On ribonuclease HII from Chloroflexota, the binder covers a surface where an exposed strand lies beside helices bearing both hydrophobic and charged side chains. That binder is a nanobody, numbered sequentially along its chain, as is the target. Nothing here is measured: all structures and outcomes are computed predictions.

Target: MPFRFDGSQQYSCEHGFRLLPKTARVLPDFSIETEIANGSNLLVAGVDEVGRGTLAGPVVAAAAILPGPVPTEYKELVNDSKLLSAAQREKAFAWLIDWCVGYGVGACTSDEIDSMGIVPATRQAMSRAIAELEPPPDHLLIDAVELGAVAIPQTSMIRADSRSQSAAAASIIAKVTRDKLMVSVFDVEYPGYGFAAHKGYGTAGHISALKKLGASPIHRHSFKPVAVVLGTSD

Starting nanobody: QVQLVESGGGLVQPGGSLRLSCVDSRSISDILASNWYRQAPGKERELVAALTPSGRTSYADSVKGRFTISRDNAKNTVYLQMRDLKPEDTAVYYCNLFLFGGSIQFPWGQGTQVTVSS

Co-folded model of the target and the binder:
Amino acid sequence: MPFRFDGSQQYSCEHGFRLLPKTARVLPDFSIETEIANGSNLLVAGVDEVGRGTLAGPVVAAAAILPGPVPTEYKELVNDSKLLSAAQREKAFAWLIDWCVGYGVGACTSDEIDSMGIVPATRQAMSRAIAELEPPPDHLLIDAVELGAVAIPQTSMIRADSRSQSAAAASIIAKVTRDKLMVSVFDVEYPGYGFAAHKGYGTAGHISALKKLGASPIHRHSFKPVAVVLGTSD
Amino acid sequence: QVQLVESGGGLVQPGGSLRLSCVDSRSISDILASNWYRQAPGKERELVAALTPSGRTSYADSVKGRFTISRDNAKNTVYLQMRDLKPEDTAVYYCNLFLFGGSIQFPWGQGTQVTVSS
């Protein structure tokens, strides 16, 4: 595998006999959903999560069912949430929650993450998001995860949020929801850690605040940088 | 299922006061934020005030010092006290809760109209 093409390879006429596209980035589309449906009237939900790697706050997942391909005027906005500005994500979010057939948001708290571990907690957050969907989906599109406890047929693929508009929509909904929580709730409740800026990620400023103030109730005590500060790491 | 009912809107002269109420249908133990938004004709819905469970508040710059959000837990009611009202405060006001109990939900009320005119 290390000697193979992957989806990230850039193509250029200057580098050989194959014609390579000049653009650095391909937008997600609706072709995967269309192939899954295969002429049937199936409801396909994209699923994605955010906040697996943060030192504080919940892991958040979203699931979204789209009525069809994203209209041309919104194609640039319904993209991998990491590639959008905060303003672009907010605009996309506001439009998506009105336009989706349905969406759901699930989460696991820092306490749940400490109890069950981040991988099971992420799966649980996704299951909770899927359970909120109305109507229920016929098929799931998920980024490189299989949900063994969920009976709905699934397609698991690497970087689903950059390939599928449904997964991109879910990534936006999850990101905007978690950011609102970190900025509007937790930064207000637990001032001094910088949650509004770093959203709970382990920046130098966050580590400094953690050393000065100790852990807040929303810190993930099982995560090594937090455990070190608390003196519970070996 | 959470149901939100707003009341207290109406017509008021500039400089006047109104108190909006939002009653929810269940216990507030899941609530991580109680919010008031507003939407003027032709504009996007904007956050006006937020209240956390510990009683901390935040306000939009345009209403800071004039509006106060509060909650009465015994009555399951969130209030928005509006003072020194201006014509630019004219909007439909929406109550919104940020709920967190495994799933995340953002229930909205149907809105109450506030009109500030002479």

At the start, Thr52, Ser54 and Arg56 in the binder's CDR2 loop gather around target Glu189, at the end of a helix. In CDR3, Phe98 rests on target Lys180 and Leu181, while the backbone pairs with target strand residues Val105 and Ala107.

Q: What does p.Gly102Pro/p.Ser103Gly/p.Ile104Leu do in CDR3?

A: It is predicted to be neutral, so the starting design stays. Proline, which has no amide hydrogen, loses the backbone hydrogen bond to target Ala107. Leu104 keeps target Val105 and Ala107 but leaves Val60 and Thr177. A new contact between framework Glu44 and target Ala87 may partly compensate.

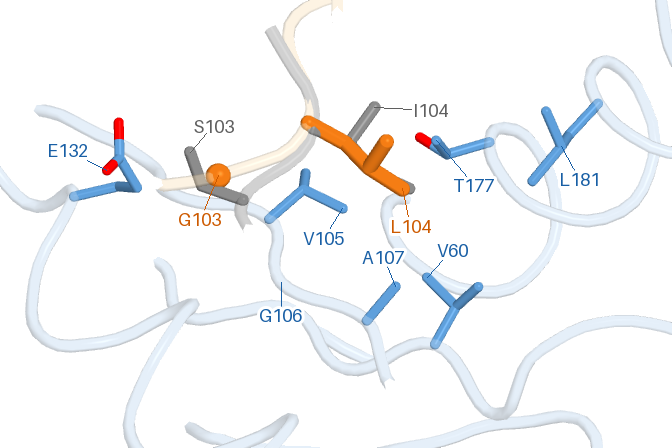
Substitutions p.Ile104Leu/p.Ser103Gly near target Val105, Ala107 and Glu132, with old side chains gray, new ones orange and target residues blue. Here and below, any dashes link polar atoms that lie close in one sampled model; the description keeps to bonds found in a majority of the models.

Q: And p.Pro53Ser/p.Gly102Pro/p.Ser103Gly, spanning CDR2 and CDR3?

A: This is a better predicted binder and becomes the best design so far. Binder Phe106 gains target Lys180, yet the hydrogen bonds to target Ala107 and Glu132 disappear, and Ser53 has no lasting partner. The contacts do not readily explain the gain.

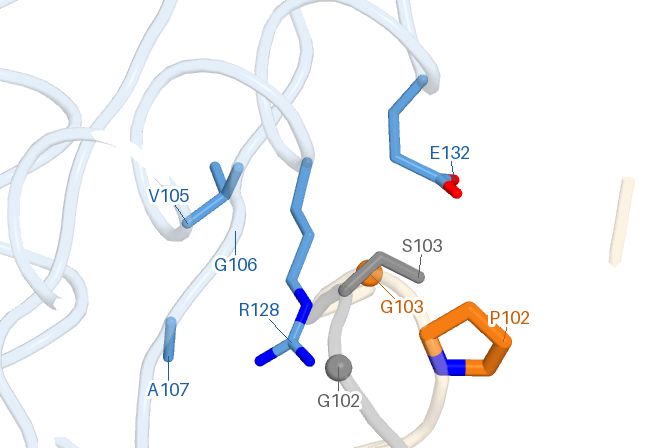
Substitutions p.Ser103Gly/p.Gly102Pro beside target Ala107, Arg128 and Glu132.

Q: How does p.Leu32His/p.Phe98Leu fare?

A: It is expected to hurt and is dropped. In CDR1, His32 only grazes target Val185, where leucine sat snugly. Leu98 still reaches target Lys180, Leu181 and Val185, but with a smaller side chain. Either substitution could thin the hydrophobic cover of this helix.

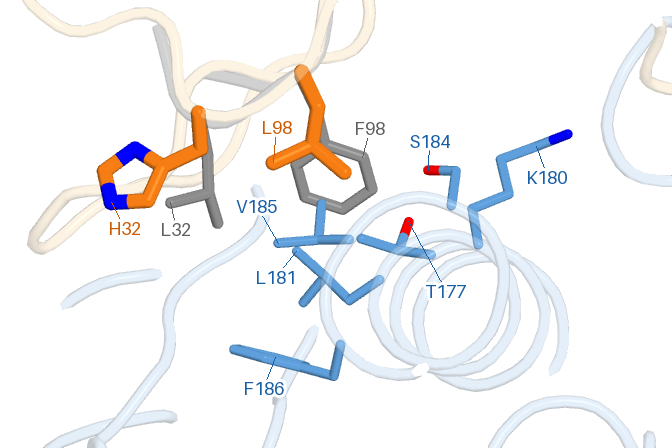
Substitutions p.Phe98Leu/p.Leu32His facing target Lys180, Leu181 and Val185.

Q: What about p.Leu32Tyr/p.Ala33Leu/p.Phe98Arg?

A: The predicted effect is strongly negative, and the set is discarded. All three original residues touch target Val185, whereas the variant cannot be placed reliably. Extra bulk and a charge plausibly fit this nonpolar spot poorly.

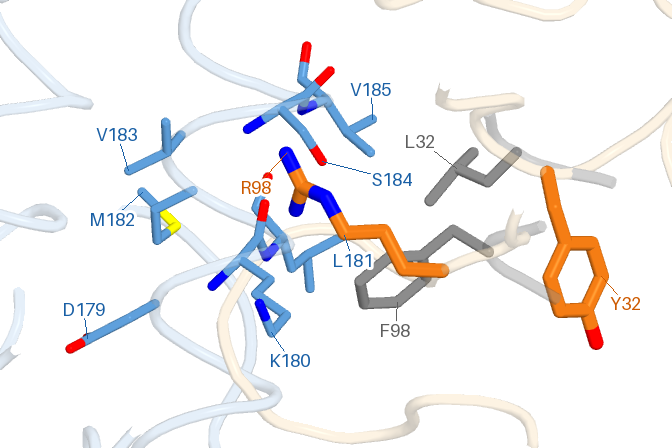
Substitutions p.Phe98Arg/p.Leu32Tyr overlaid on the earlier pose, near target Leu181 and Val185.

Q: Where does p.Arg56Trp/p.Phe98Val lead?

A: To a far poorer predicted binder, which is not kept. Trp56 lies against target Val188, Glu189 and Pro191 but lacks arginine's hydrogen bond to the Glu189 backbone. Binder Thr52 also loses its bond to that glutamate. Short Val98 retains target Val185 while giving up Lys180 and Leu181, so either site could be responsible.

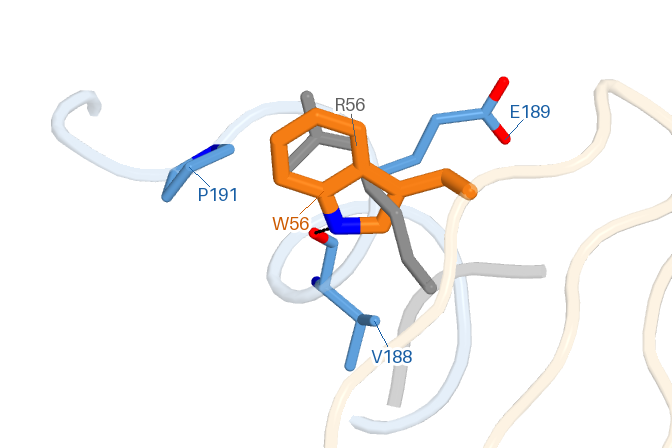
Substitution p.Arg56Trp beside target Val188, Glu189 and Pro191.

Q: What happens when p.Phe100Gly removes a ring from CDR3?

A: It is predicted to strengthen binding and is carried forward. Contacts with target Pro58, Ala107, Thr109 and Leu181 vanish, while binder Pro102 settles against target Arg128. Lost packing hardly explains an improvement; perhaps glycine lets the loop adopt a less strained shape.

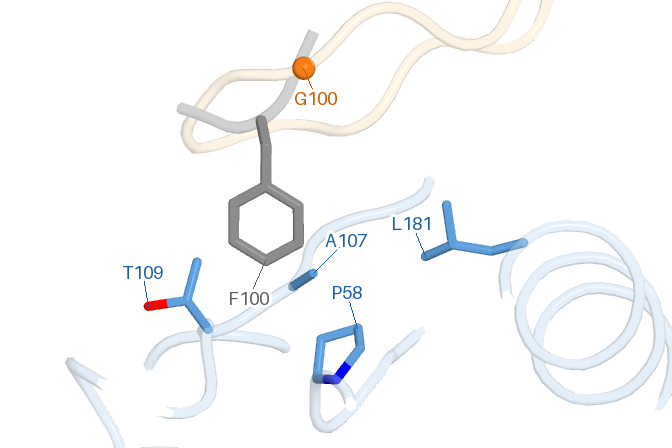
Substitution p.Phe100Gly near target Pro58, Ala107, Thr109 and Leu181.

Q: Does p.Asp30Asn in CDR1 matter?

A: Predicted binding is essentially unchanged, so Asp30 stays. Neither side chain engages the target steadily, which may be why the charge matters little. Binder Arg56 regains its bond to the target Glu189 backbone without evident benefit.

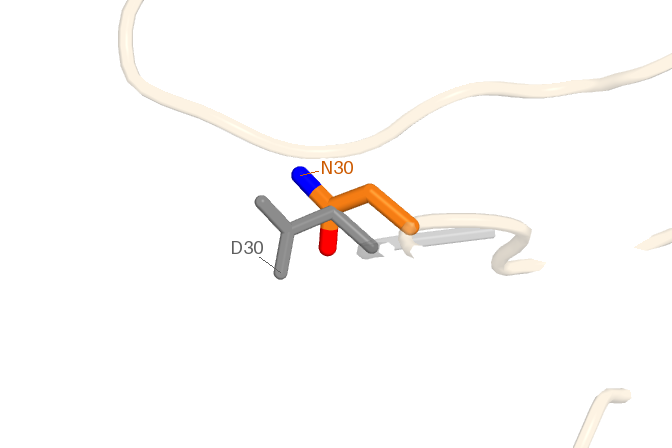
Substitution p.Asp30Asn, with no target residue near enough to draw.

Q: What is the effect of p.Ser54Arg in CDR2?

A: It is predicted to be severely deleterious, and serine remains. The hydrogen bond to target Glu189 gives way to packing and a salt bridge with the same residue. That looks attractive, but a long, flexible arginine may be costly to accommodate where a small hydroxyl already reaches.

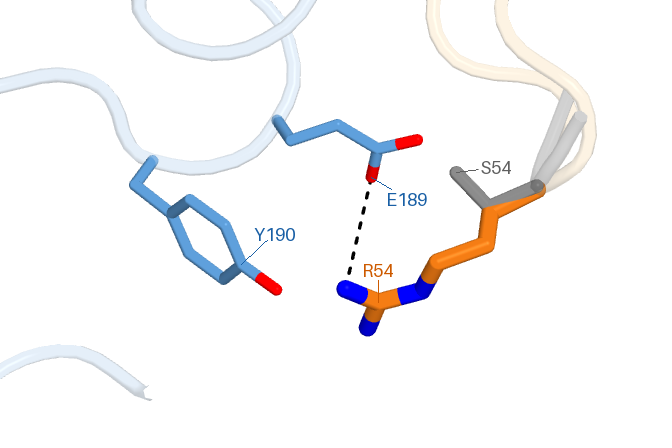
Substitution p.Ser54Arg beside target Glu189 and Tyr190.

Q: How about p.Thr52Phe/p.Ser58Tyr in the same loop?

A: The pair is expected to help and joins the best design so far. Phe52 adds target Val185 to its contacts with Val188 and Glu189, and Tyr58 covers Val188. The pose shifts: some framework contacts go, while binder Arg56 reaches target Tyr190 and bonds to the Glu189 backbone. The rings probably bury the valines better than small polar residues do, though neither can be credited alone.

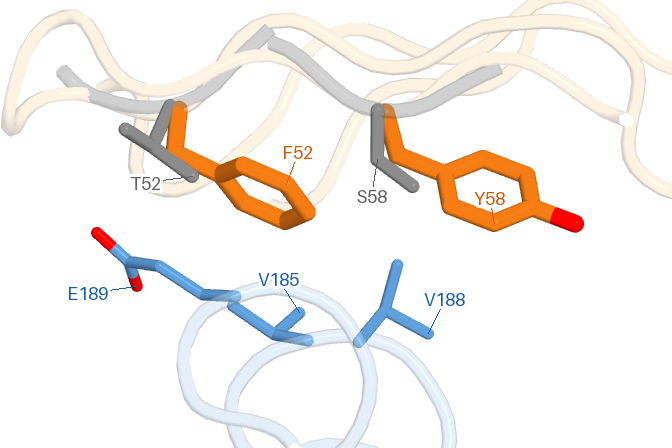
Substitutions p.Thr52Phe/p.Ser58Tyr at target Val185, Val188 and Glu189, with the old binder overlaid on the new pose.

Q: What does p.Gln105Lys do in CDR3?

A: This round is predicted to be neutral and is not adopted. Neither glutamine nor lysine finds a stable partner, although neighbouring Ile104 picks up target Leu181.

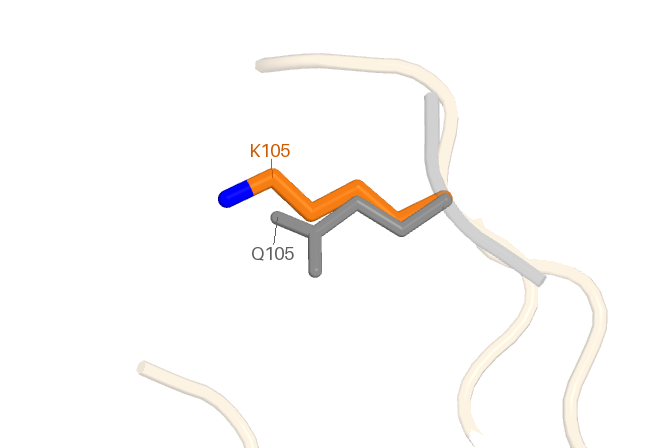
Substitution p.Gln105Lys, with no target residue within drawing range.

Q: And p.Ala33Ile/p.Tyr58Arg/p.Gly103Asn, across all three loops?

A: It is predicted to weaken binding and is set aside. Asn103 bonds to the target backbone at Val105 and Arg128, and Ile33 adds target Ser184. However, Arg58 merely brushes target Val188, Phe52 leaves target Val185, and Arg56 releases target Glu189. The CDR2 losses seem to outweigh the gains.

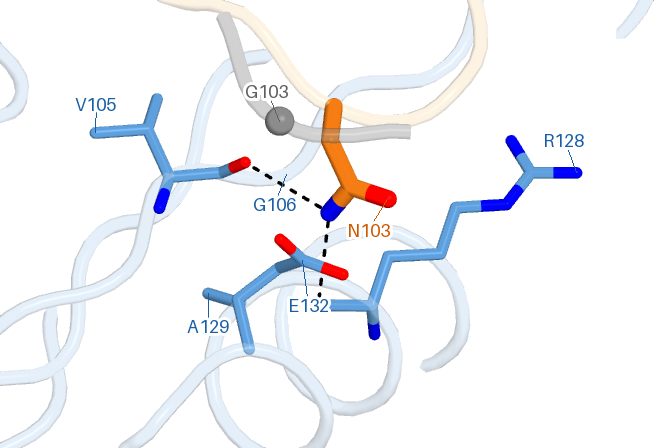
Substitution p.Gly103Asn among target Val105, Arg128 and Glu132.

Q: What comes of p.Ile104Leu/p.Gln105Lys?

A: The predicted effect is positive, and both are kept. Where isoleucine touches target Val105 and Thr177, leucine also reaches Val60, Ala107 and Leu181, filling the space between strands and helix. Lys105 only skims target Glu132 and is neutral alone, so leucine is the likelier cause. Its fit appears to depend on context, since it packs less widely in the first round's neutral set.

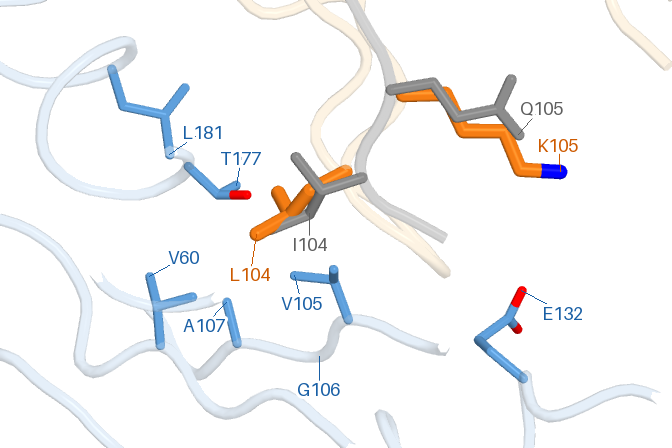
Substitutions p.Ile104Leu/p.Gln105Lys near target Val60, Val105, Glu132 and Leu181.

Q: How does p.Pro102Tyr/p.Phe106Thr compare?

A: It is a poorer predicted binder than the best design so far, which stands. Tyr102 meets target Ala107 and Leu181, but Thr106 abandons target Thr177, Lys180 and Leu181. The pose moves, and Leu104 loses target Val60 and Val105. One ring apparently cannot replace another elsewhere in the loop.

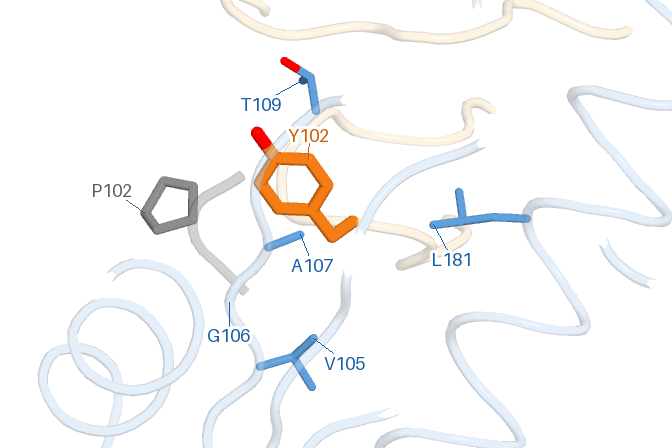
Substitution p.Pro102Tyr near target Ala107 and Leu181, with the old binder overlaid on the new pose.

Q: What follows from p.Phe52Tyr/p.Phe98Leu/p.Leu104Ile?

A: It is expected to hurt badly and is rejected. The original residues together span the target from Val60 and Val105 to Val188, and the variant has no dependable placement. Individually conservative substitutions may jointly spoil a close fit, but their shares cannot be separated.

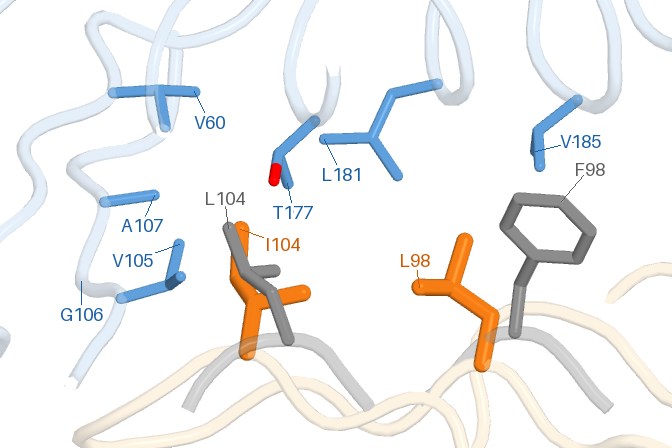
Substitutions p.Leu104Ile/p.Phe98Leu with target Val60, Val105, Leu181 and Val185.

Q: What about p.Ser54Asn/p.Phe98Tyr?

A: The pair is predicted to weaken binding greatly and is left behind. Asn54 still bonds to target Glu189, but Tyr98 loses target Lys180 and Leu181, and binder Leu47 and Tyr58 come off target Val188. The added hydroxyl may suit the nonpolar patch poorly, or the larger residue at 54 may displace CDR2.

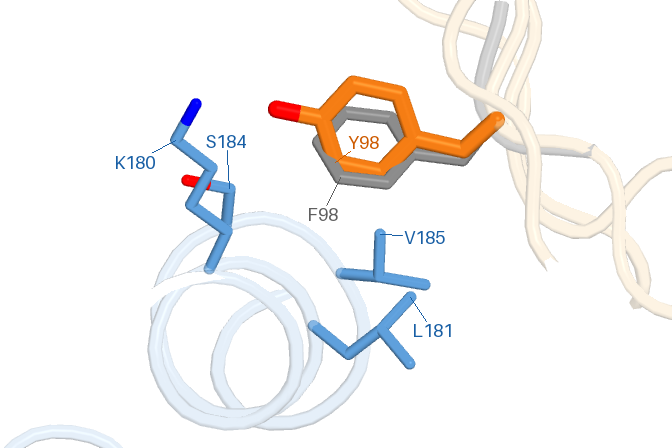
Substitution p.Phe98Tyr facing target Lys180, Leu181, Ser184 and Val185.

Q: How does p.Phe106Leu fare in CDR3?

A: It is predicted to be strongly deleterious, so phenylalanine stays. Leucine fails to hold target Thr177, Lys180 and Leu181, and binder Leu104 loses target Ala107. Hydrophobicity alone seems insufficient here without the ring's reach and broad face.

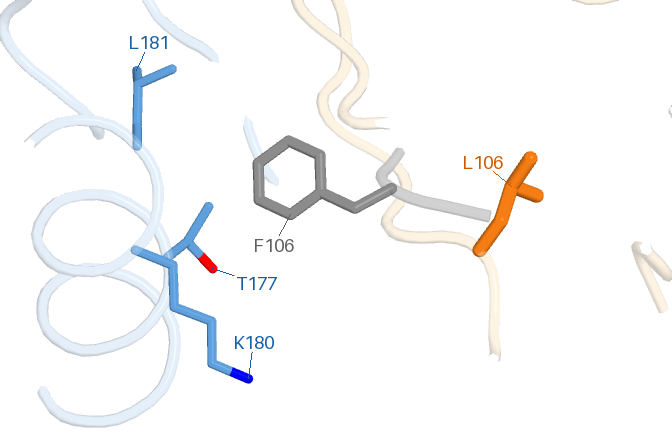
Substitution p.Phe106Leu beside target Thr177, Lys180 and Leu181.

The best design overall comes from the twelfth round and carries p.Thr52Phe/p.Pro53Ser/p.Ser58Tyr/p.Phe100Gly/p.Gly102Pro/p.Ser103Gly/p.Ile104Leu/p.Gln105Lys. It is a far better predicted binder than the start, with a confidently modelled interface.

Final nanobody: QVQLVESGGGLVQPGGSLRLSCVDSRSISDILASNWYRQAPGKERELVAALFSSGRTYYADSVKGRFTISRDNAKNTVYLQMRDLKPEDTAVYYCNLFLGGPGLKFPWGQGTQVTVSS

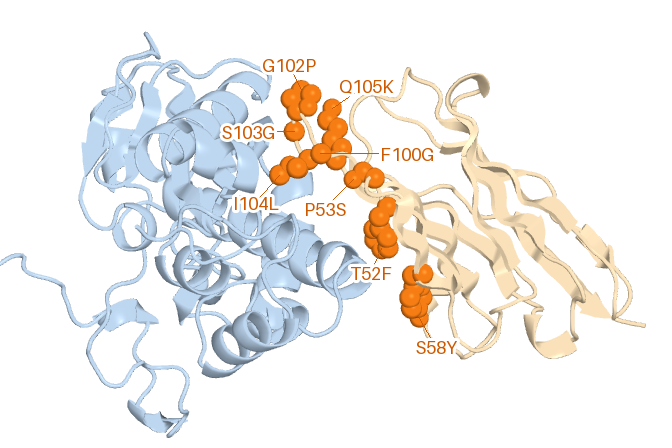
The whole final complex, with the target pale blue, the binder pale orange and side chains that differ from the start as orange spheres.

Against this target, the predictions favor well-fitted hydrophobic cover from target Thr177 to Val188. Binder Phe98 and Phe106 supply rings over target Lys180 and Leu181, while Phe52 and Tyr58 together cover target Val185 and Val188. Leu104 fills the neighbouring hollow, and the Gly103 backbone pairs with target Val105. At the polar edge, small Ser54 and long Arg56 hydrogen-bond to target Glu189, and at binder position 100 glycine is preferred to phenylalanine.

The clearest things to avoid are arginine at binder position 54 and loss of the ring at 106. Every set that replaces Phe98 is also predicted to hurt, although that position never changes alone. New polar contacts appear to offer little when they come at the cost of packing on the helix.